Binder variants against adenylate kinase from Rhodobacterales

Target sequence: MAGNRIHIFGASGVGTTTLGRALASALETQHFDTDDFYWYPTDPPFRNKRPVGERRRLMEQVFLPRRDWVLSGSIDSWSEGIDHRFTFAVYLTLDTRRRIRRLRAREGWRLQDPAERPKMEAFLEWAAAYDDGLLPGRNRARHLAWADTLDCPVMTLNSGRPVSILVHDVIDTLDQARALA

Starting minibinder sequence: MKLSVEEMIKKVQSGELTAVKALYALIEDYGLSKELIAKIFKALDKLSNNSTDPPEVQAKAYEKELKGYVDDPEIRKLITVSYMKMDEGHDR

All structures and binding outcomes here are computed predictions, not measurements.

1. Q: Is the variant with binder mutations V20→E and K42→Y predicted to outperform the starting design? A: No, it is predicted to underperform by a wide margin. In the starting binder, V20 in helix 2 rests against target E125 and L135, while K42 in helix 3 has no lasting contact. The variant cannot be placed reliably on the target. A glutamate beside target E125 may be repelled, but the effects of the two mutations cannot be separated. Neither is kept.

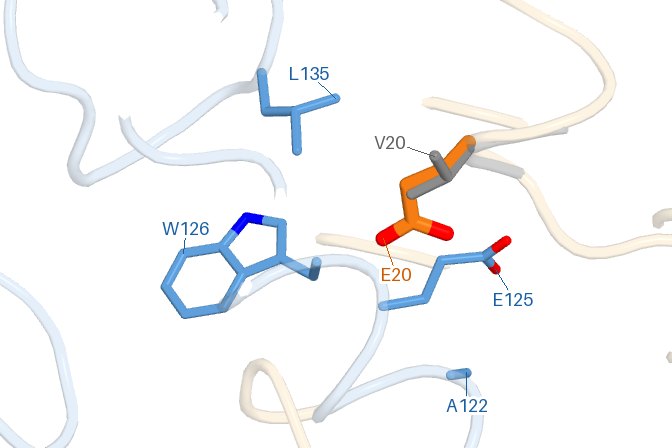
Binder V20→E, laid onto the earlier design's pose near target A122, E125, W126 and L135, with the old side chain gray, the new one orange and target residues blue. Each close-up shows one of several predicted models, with close polar atoms joined by dashes; a bond that most other predictions lack is treated as absent in the text.

2. Q: Is F41→Y deleterious to predicted binding? A: No, it comes out neutral. Either ring at this helix 3 position lies against target L134, L135 and P136, so the added hydroxyl seems to be tolerated beside this nonpolar loop. Elsewhere, binder H90 gains a hydrogen bond to target W126, and binder I37 loses contact with target L134. The starting design remains the best design so far.

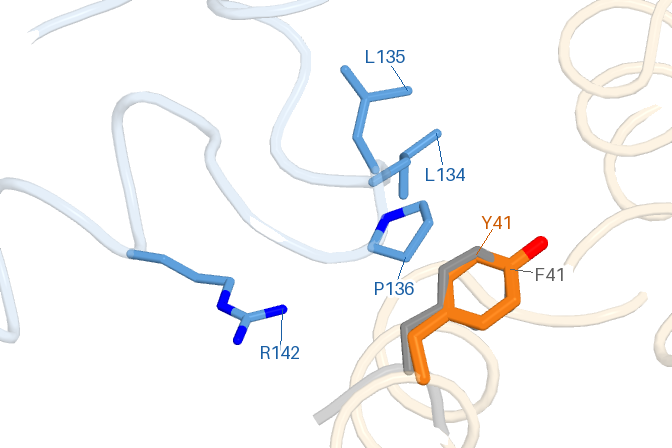
Binder F41→Y beside target L134, L135, P136 and R142.

3. Q: Is the N49→D variant expected to be a poorer binder than the best design so far? A: No, it is modelled as an equivalent one. Binder N49, in helix 3, hydrogen-bonds to target R55 and the backbone of target S77. Aspartate forms a salt bridge with that arginine, still bonds to the serine, and retains the packing and backbone hydrogen bond with target V52. The new charge pair brings no apparent advantage, and N49 stays.

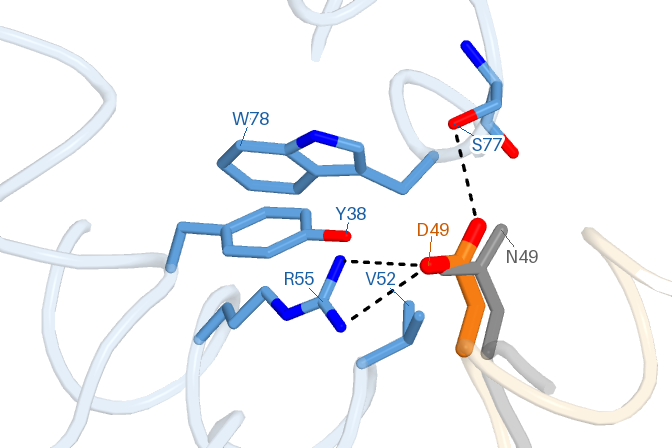
Binder N49→D among target Y38, V52, R55, S77 and W78.

4. Q: Does the design bind worse in the prediction after R92→W? A: No, it is predicted to bind about the same. The binder's last residue trades contact with target F46 for packing against target W126 and G137, plus a backbone hydrogen bond to target R138. The tail may simply have several comparable resting places. The mutation is not carried forward.

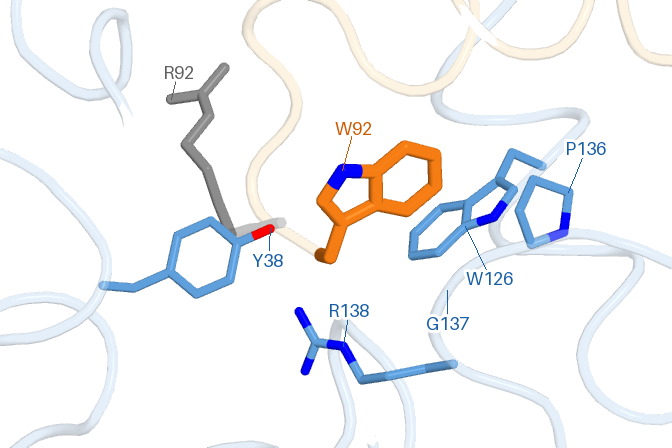
Binder R92→W near target Y38, W126, P136, G137 and R138, with the old binder laid onto the new pose.

5. Q: How does E88→I look for binding? A: Unremarkable, with predicted binding unchanged. Binder E88, in helix 5, has no regular partner, whereas isoleucine reaches the nonpolar rings of target W126 and P136. Binder H90 meanwhile loses its own contact with that tryptophan, so the gain and loss may cancel. E88 is retained.

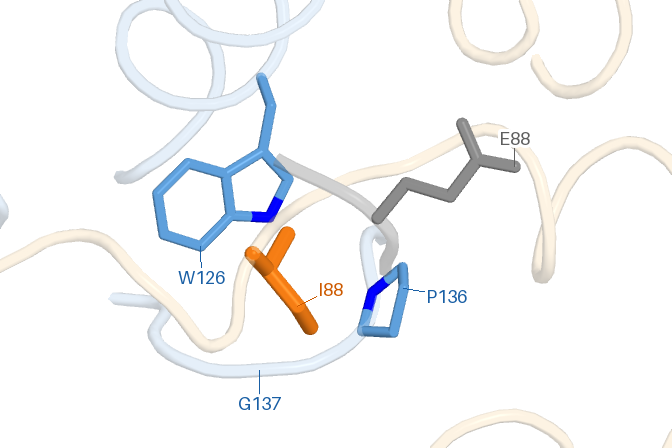
Binder E88→I near target W126, P136 and G137, with the old binder laid onto the new pose.

6. Q: Is the I27→H variant predicted to outperform the best design so far? A: Yes, it is predicted to do so by a wide margin. Both side chains at this helix 2 position touch target L134. Nearby, binder L23 gains packing against target P136, and binder Y24 against target D132. Replacing a branched, nonpolar residue with a polar one may let the helix settle better, although the contact at position 27 itself does not explain the gain. I27→H is carried forward.

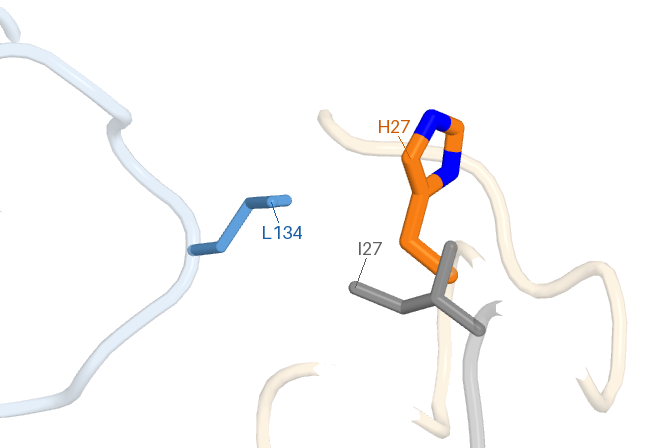
Binder I27→H next to target L134.

7. Q: Are K34→A and F41→E together deleterious to predicted binding? A: Yes, they are computed to be severely deleterious. Both sit in helix 3, where binder K34 lies against target L134, and binder F41 against target L135 and P136. No dependable binding arrangement emerges for the variant. Alanine shortens one side chain, and glutamate puts a charge where a ring meets nonpolar surface, so either or both could be responsible. Both are dropped.

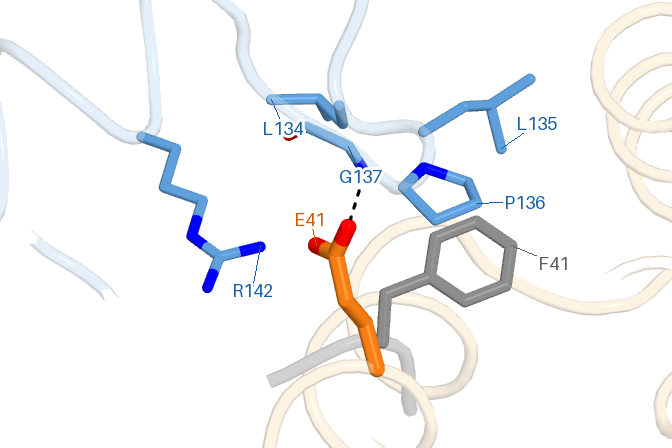
Binder F41→E with target L134, L135, P136, G137 and R142.

8. Q: Is the variant with L23→V and D45→L expected to be a poorer binder than the best design so far? A: No, the prediction makes it an equivalent binder. In helix 2, the shorter valine touches target L135 instead of P136. In helix 3, leucine gives up the salt bridge to target R142 and leans on target S77. Binder R92 gains a backbone hydrogen bond to target S12, while binder H27, F41 and N49 lose contacts with target L134, L135 and S77, respectively. The salt bridge appears dispensable in this combination. Neither mutation is adopted.

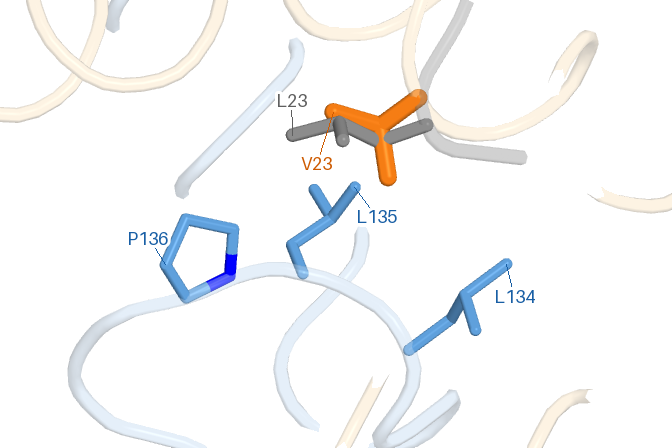
Binder L23→V beside target L134, L135 and P136.

9. Q: Does the design bind worse in the prediction after V20→R and F41→Q? A: Yes, it is predicted to bind far worse. Binder V20 normally nestles against target E125, W126 and L135, and binder F41 against target L135 and P136. With both made polar, the variant's position on the target is uncertain. The loss of nonpolar cover around target L135 is a plausible cause, consistent with variants 1 and 7, but neither mutation is tested alone. V20 and F41 stay.

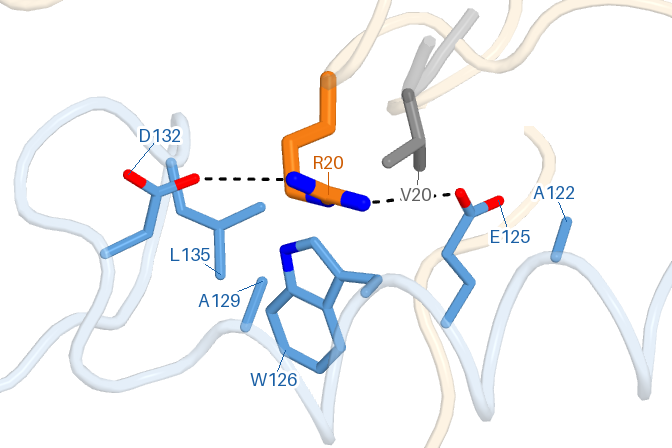
Binder V20→R among target A122, E125, W126, A129, D132 and L135.

10. Q: How do Y83→F and D87→E look for binding? A: Unremarkable, as modelled binding holds steady. Both are conservative changes in helix 5. The ring at binder position 83 still meets target P136 without its hydroxyl, and the longer acid at position 87 still forms a salt bridge with target K49. The preserved contacts fit the level outcome, and the pair is not kept.

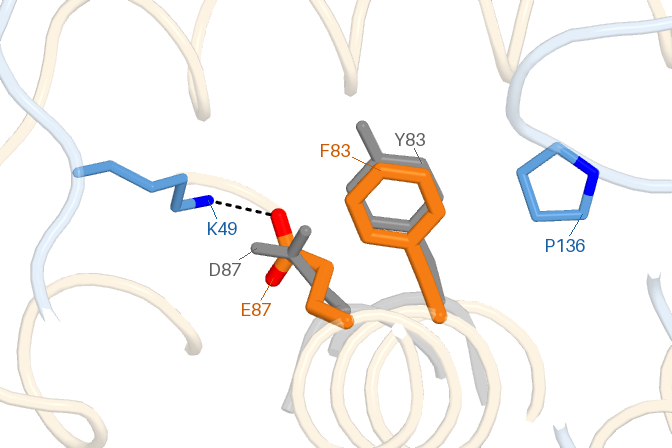
Binder Y83→F and D87→E with target K49 and P136.

11. Q: Is the I37→F variant predicted to outperform the best design so far? A: Yes, its predicted binding is far better. This helix 3 position contacts target L134 before and after, but the broad aromatic ring may cover the leucine more fully. Binder K34 also gains a salt bridge to target D132 and a hydrogen bond to its backbone, while binder N49 loses a hydrogen bond to target S77. The closer fit on the target loop presumably outweighs that loss. I37→F is carried forward alongside I27→H.

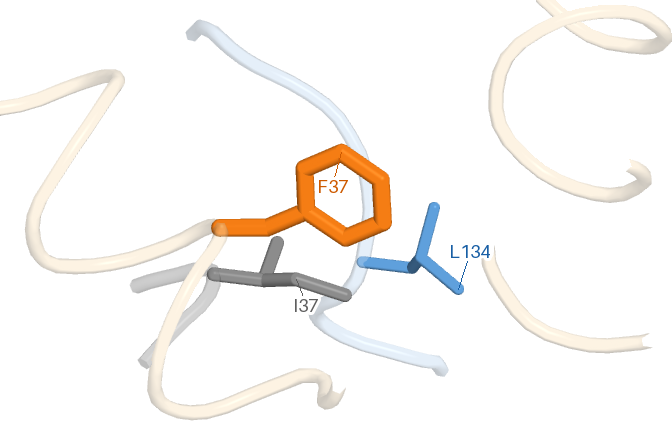
Binder I37→F next to target L134.

12. Q: Are H90→F and D91→G together deleterious to predicted binding? A: No, their computed effect is neutral. In the binder's tail, H90 only grazes target F123, whereas phenylalanine sits against target A122, F123 and W126. Position 91 swaps a faint contact with target R138 for faint ones with target Y38 and W39, and binder R92 reaches target D35. The contacts do not explain why the extra aromatic packing yields no gain. Both mutations are set aside.

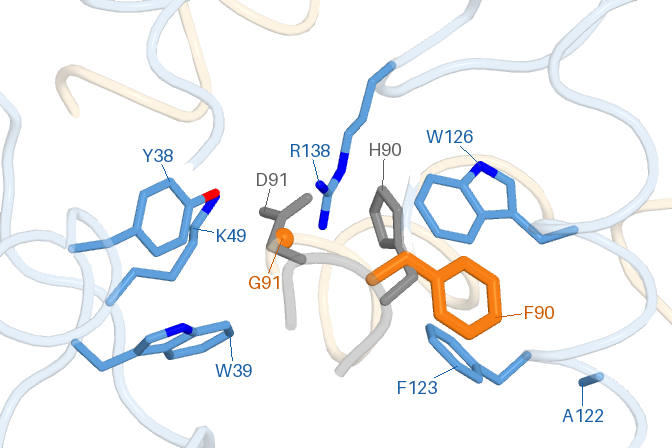
Binder H90→F and D91→G near target Y38, W39, A122, F123, W126 and R138.

13. Q: Is the H27→N variant expected to be a poorer binder than the best design so far? A: No, it is predicted to be on par. Asparagine keeps the helix 2 contact with target L134, and binder D91 picks up a salt bridge with target R110. This suggests that the benefit seen in variant 6 does not require the histidine ring. H27 remains in place.

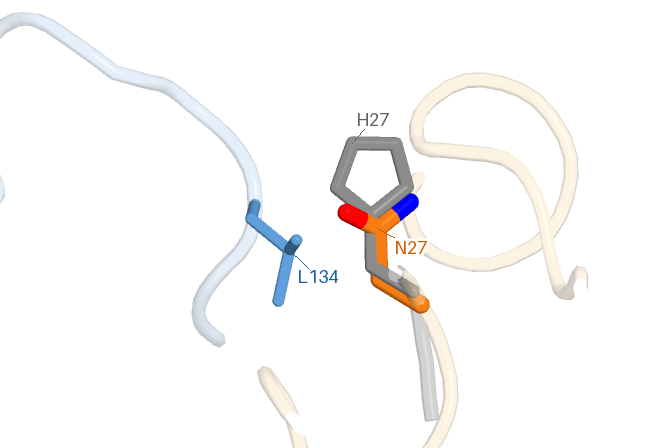
Binder H27→N next to target L134.

14. Q: Does the design bind worse in the prediction after G89→F and D91→G? A: No, it is predicted to bind better. Binder G89, at the end of helix 5, has no settled contact, while phenylalanine there lies against target A122, F123 and W126. Position 91 stays marginal, brushing target R138 and now D35. Binder H90 and R92 gain contacts with target Y38 and F123, respectively, and binder M86 leaves target W126 and L135. A ring suits this aromatic patch and may be held more firmly on a helix than in the tail, but the flexible glycine could also contribute. Both mutations are carried forward.

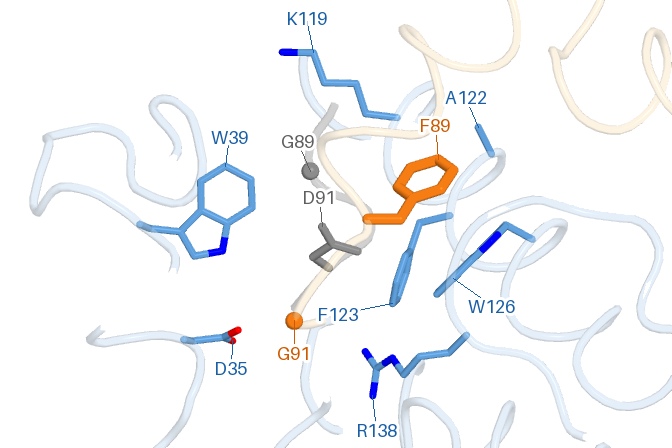
Binder G89→F and D91→G with target D35, W39, K119, A122, F123, W126 and R138.

15. Q: How do K21→N and E88→W look for binding? A: Poor, as predicted binding deteriorates sharply. Binder K21, in helix 2, forms a salt bridge with target E125, which the shorter, neutral asparagine hardly reaches. In helix 5, E88 only skims target W39, F46, R47 and K119, while tryptophan presses against target K119 and F123. The lost charge pair, crowding beside binder F89, or both may account for the drop. Neither mutation is kept.

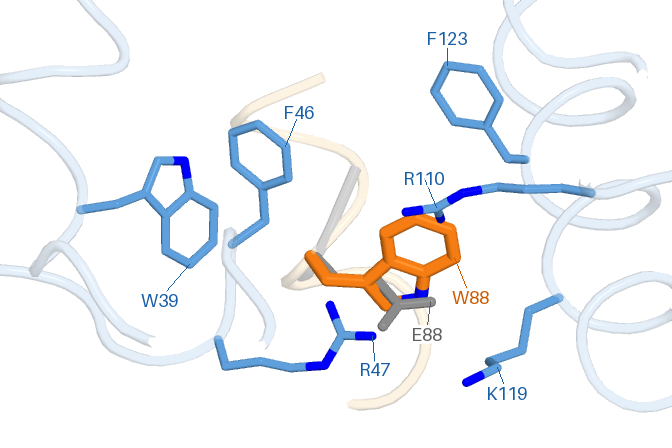
Binder E88→W among target W39, F46, R47, R110, K119 and F123.

16. Q: Is the F37→I variant predicted to outperform the best design so far? A: No, it is predicted to fall far behind. Isoleucine still touches target L134, but binder K34 loses its salt bridge to target D132 and its hydrogen bond to that residue's backbone. Binder M86 regains contact with target W126. This mirrors variant 11 and supports the idea that the ring both covers the leucine and helps position the nearby lysine. F37 stays.

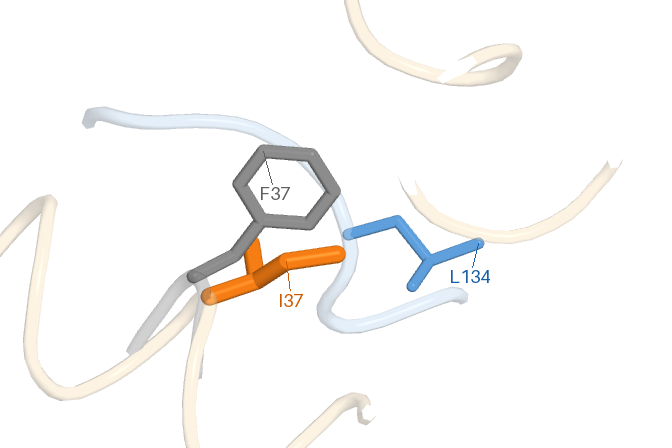
Binder F37→I next to target L134.

17. Q: Is H27→S deleterious to predicted binding? A: No, it is modelled as neutral. Histidine rests against target L134, whereas the small serine scarcely reaches it, so that packing seems to matter little. Since asparagine and serine each match histidine, the gain in variant 6 probably comes from exchanging isoleucine for something polar. H27 is retained.

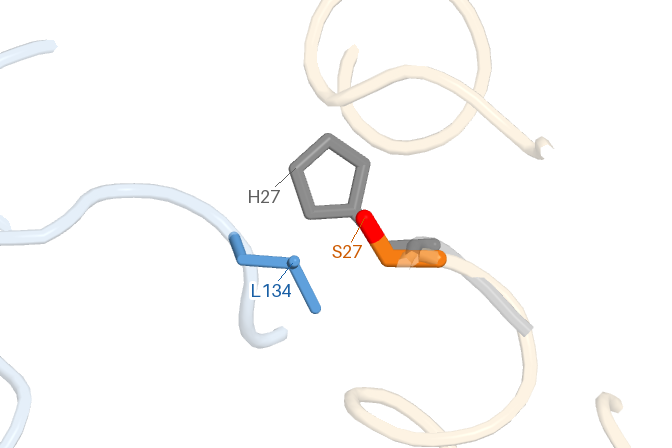
Binder H27→S next to target L134.

18. Q: Is the H90→L variant expected to be a poorer binder than the best design so far? A: No, it is computed to be equivalent. This tail residue moves from target Y38 to target P136, and binder R92 loses its contact with target F123. As in variants 4 and 12, the tail seems able to exchange partners at little cost. The mutation is not adopted.

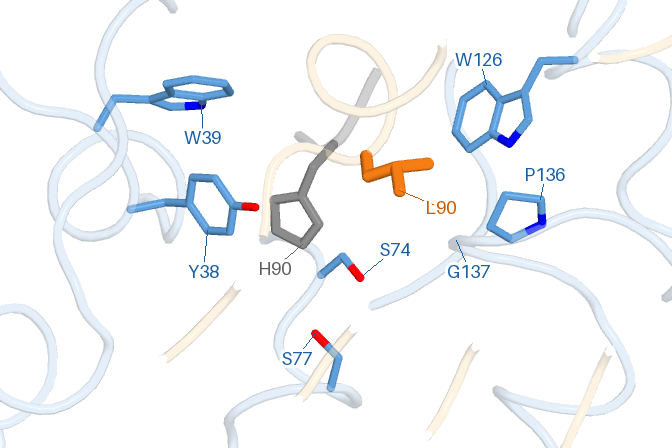
Binder H90→L among target Y38, W39, S74, S77, W126, P136 and G137.

The best design overall is variant 14, which carries I27→H, I37→F, G89→F and D91→G and is predicted to bind far better than the starting design.

Final sequence: MKLSVEEMIKKVQSGELTAVKALYALHEDYGLSKELFAKIFKALDKLSNNSTDPPEVQAKAYEKELKGYVDDPEIRKLITVSYMKMDEFHGR

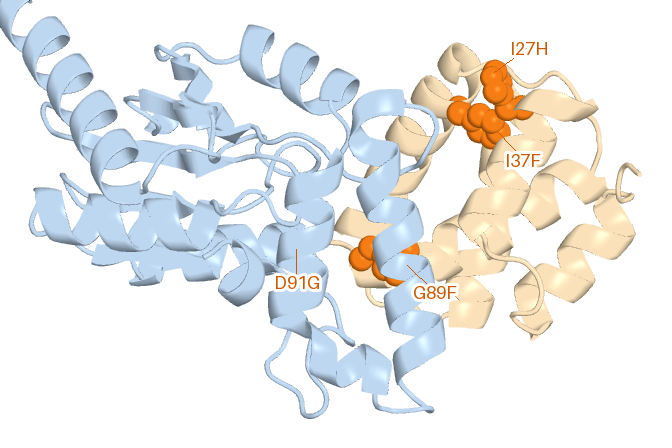
The whole final complex, with the target pale blue, the binder pale orange and the side chains that differ from the start as orange spheres.

The predictions favor a binder that covers the target's L134, L135 and P136 loop with nonpolar side chains. Phenylalanine at binder position 37 has the clearest support, far outdoing isoleucine in both directions of the swap and coinciding with a salt bridge from binder K34 to target D132. The modelled core also includes binder V20, L23, Y24 and an aromatic ring at 41, where phenylalanine and tyrosine serve alike. Binder position 27 is the exception: it favors a polar residue, with histidine, asparagine and serine comparable.

Around this core, the favored design pairs binder K21 with target E125, an acid at binder 87 with target K49, and asparagine or aspartate at binder 49 with target R55. Binder F89, lying on target A122, F123 and W126, is favored in combination with G91. Changes confined to binder positions 90 to 92 leave predicted binding level, even when they add contacts.

The predictions argue against isoleucine at binder positions 27 and 37. They also caution against charge at binder 20, glutamate or glutamine at 41, and K21→N together with E88→W, although these warnings all rest on paired mutations.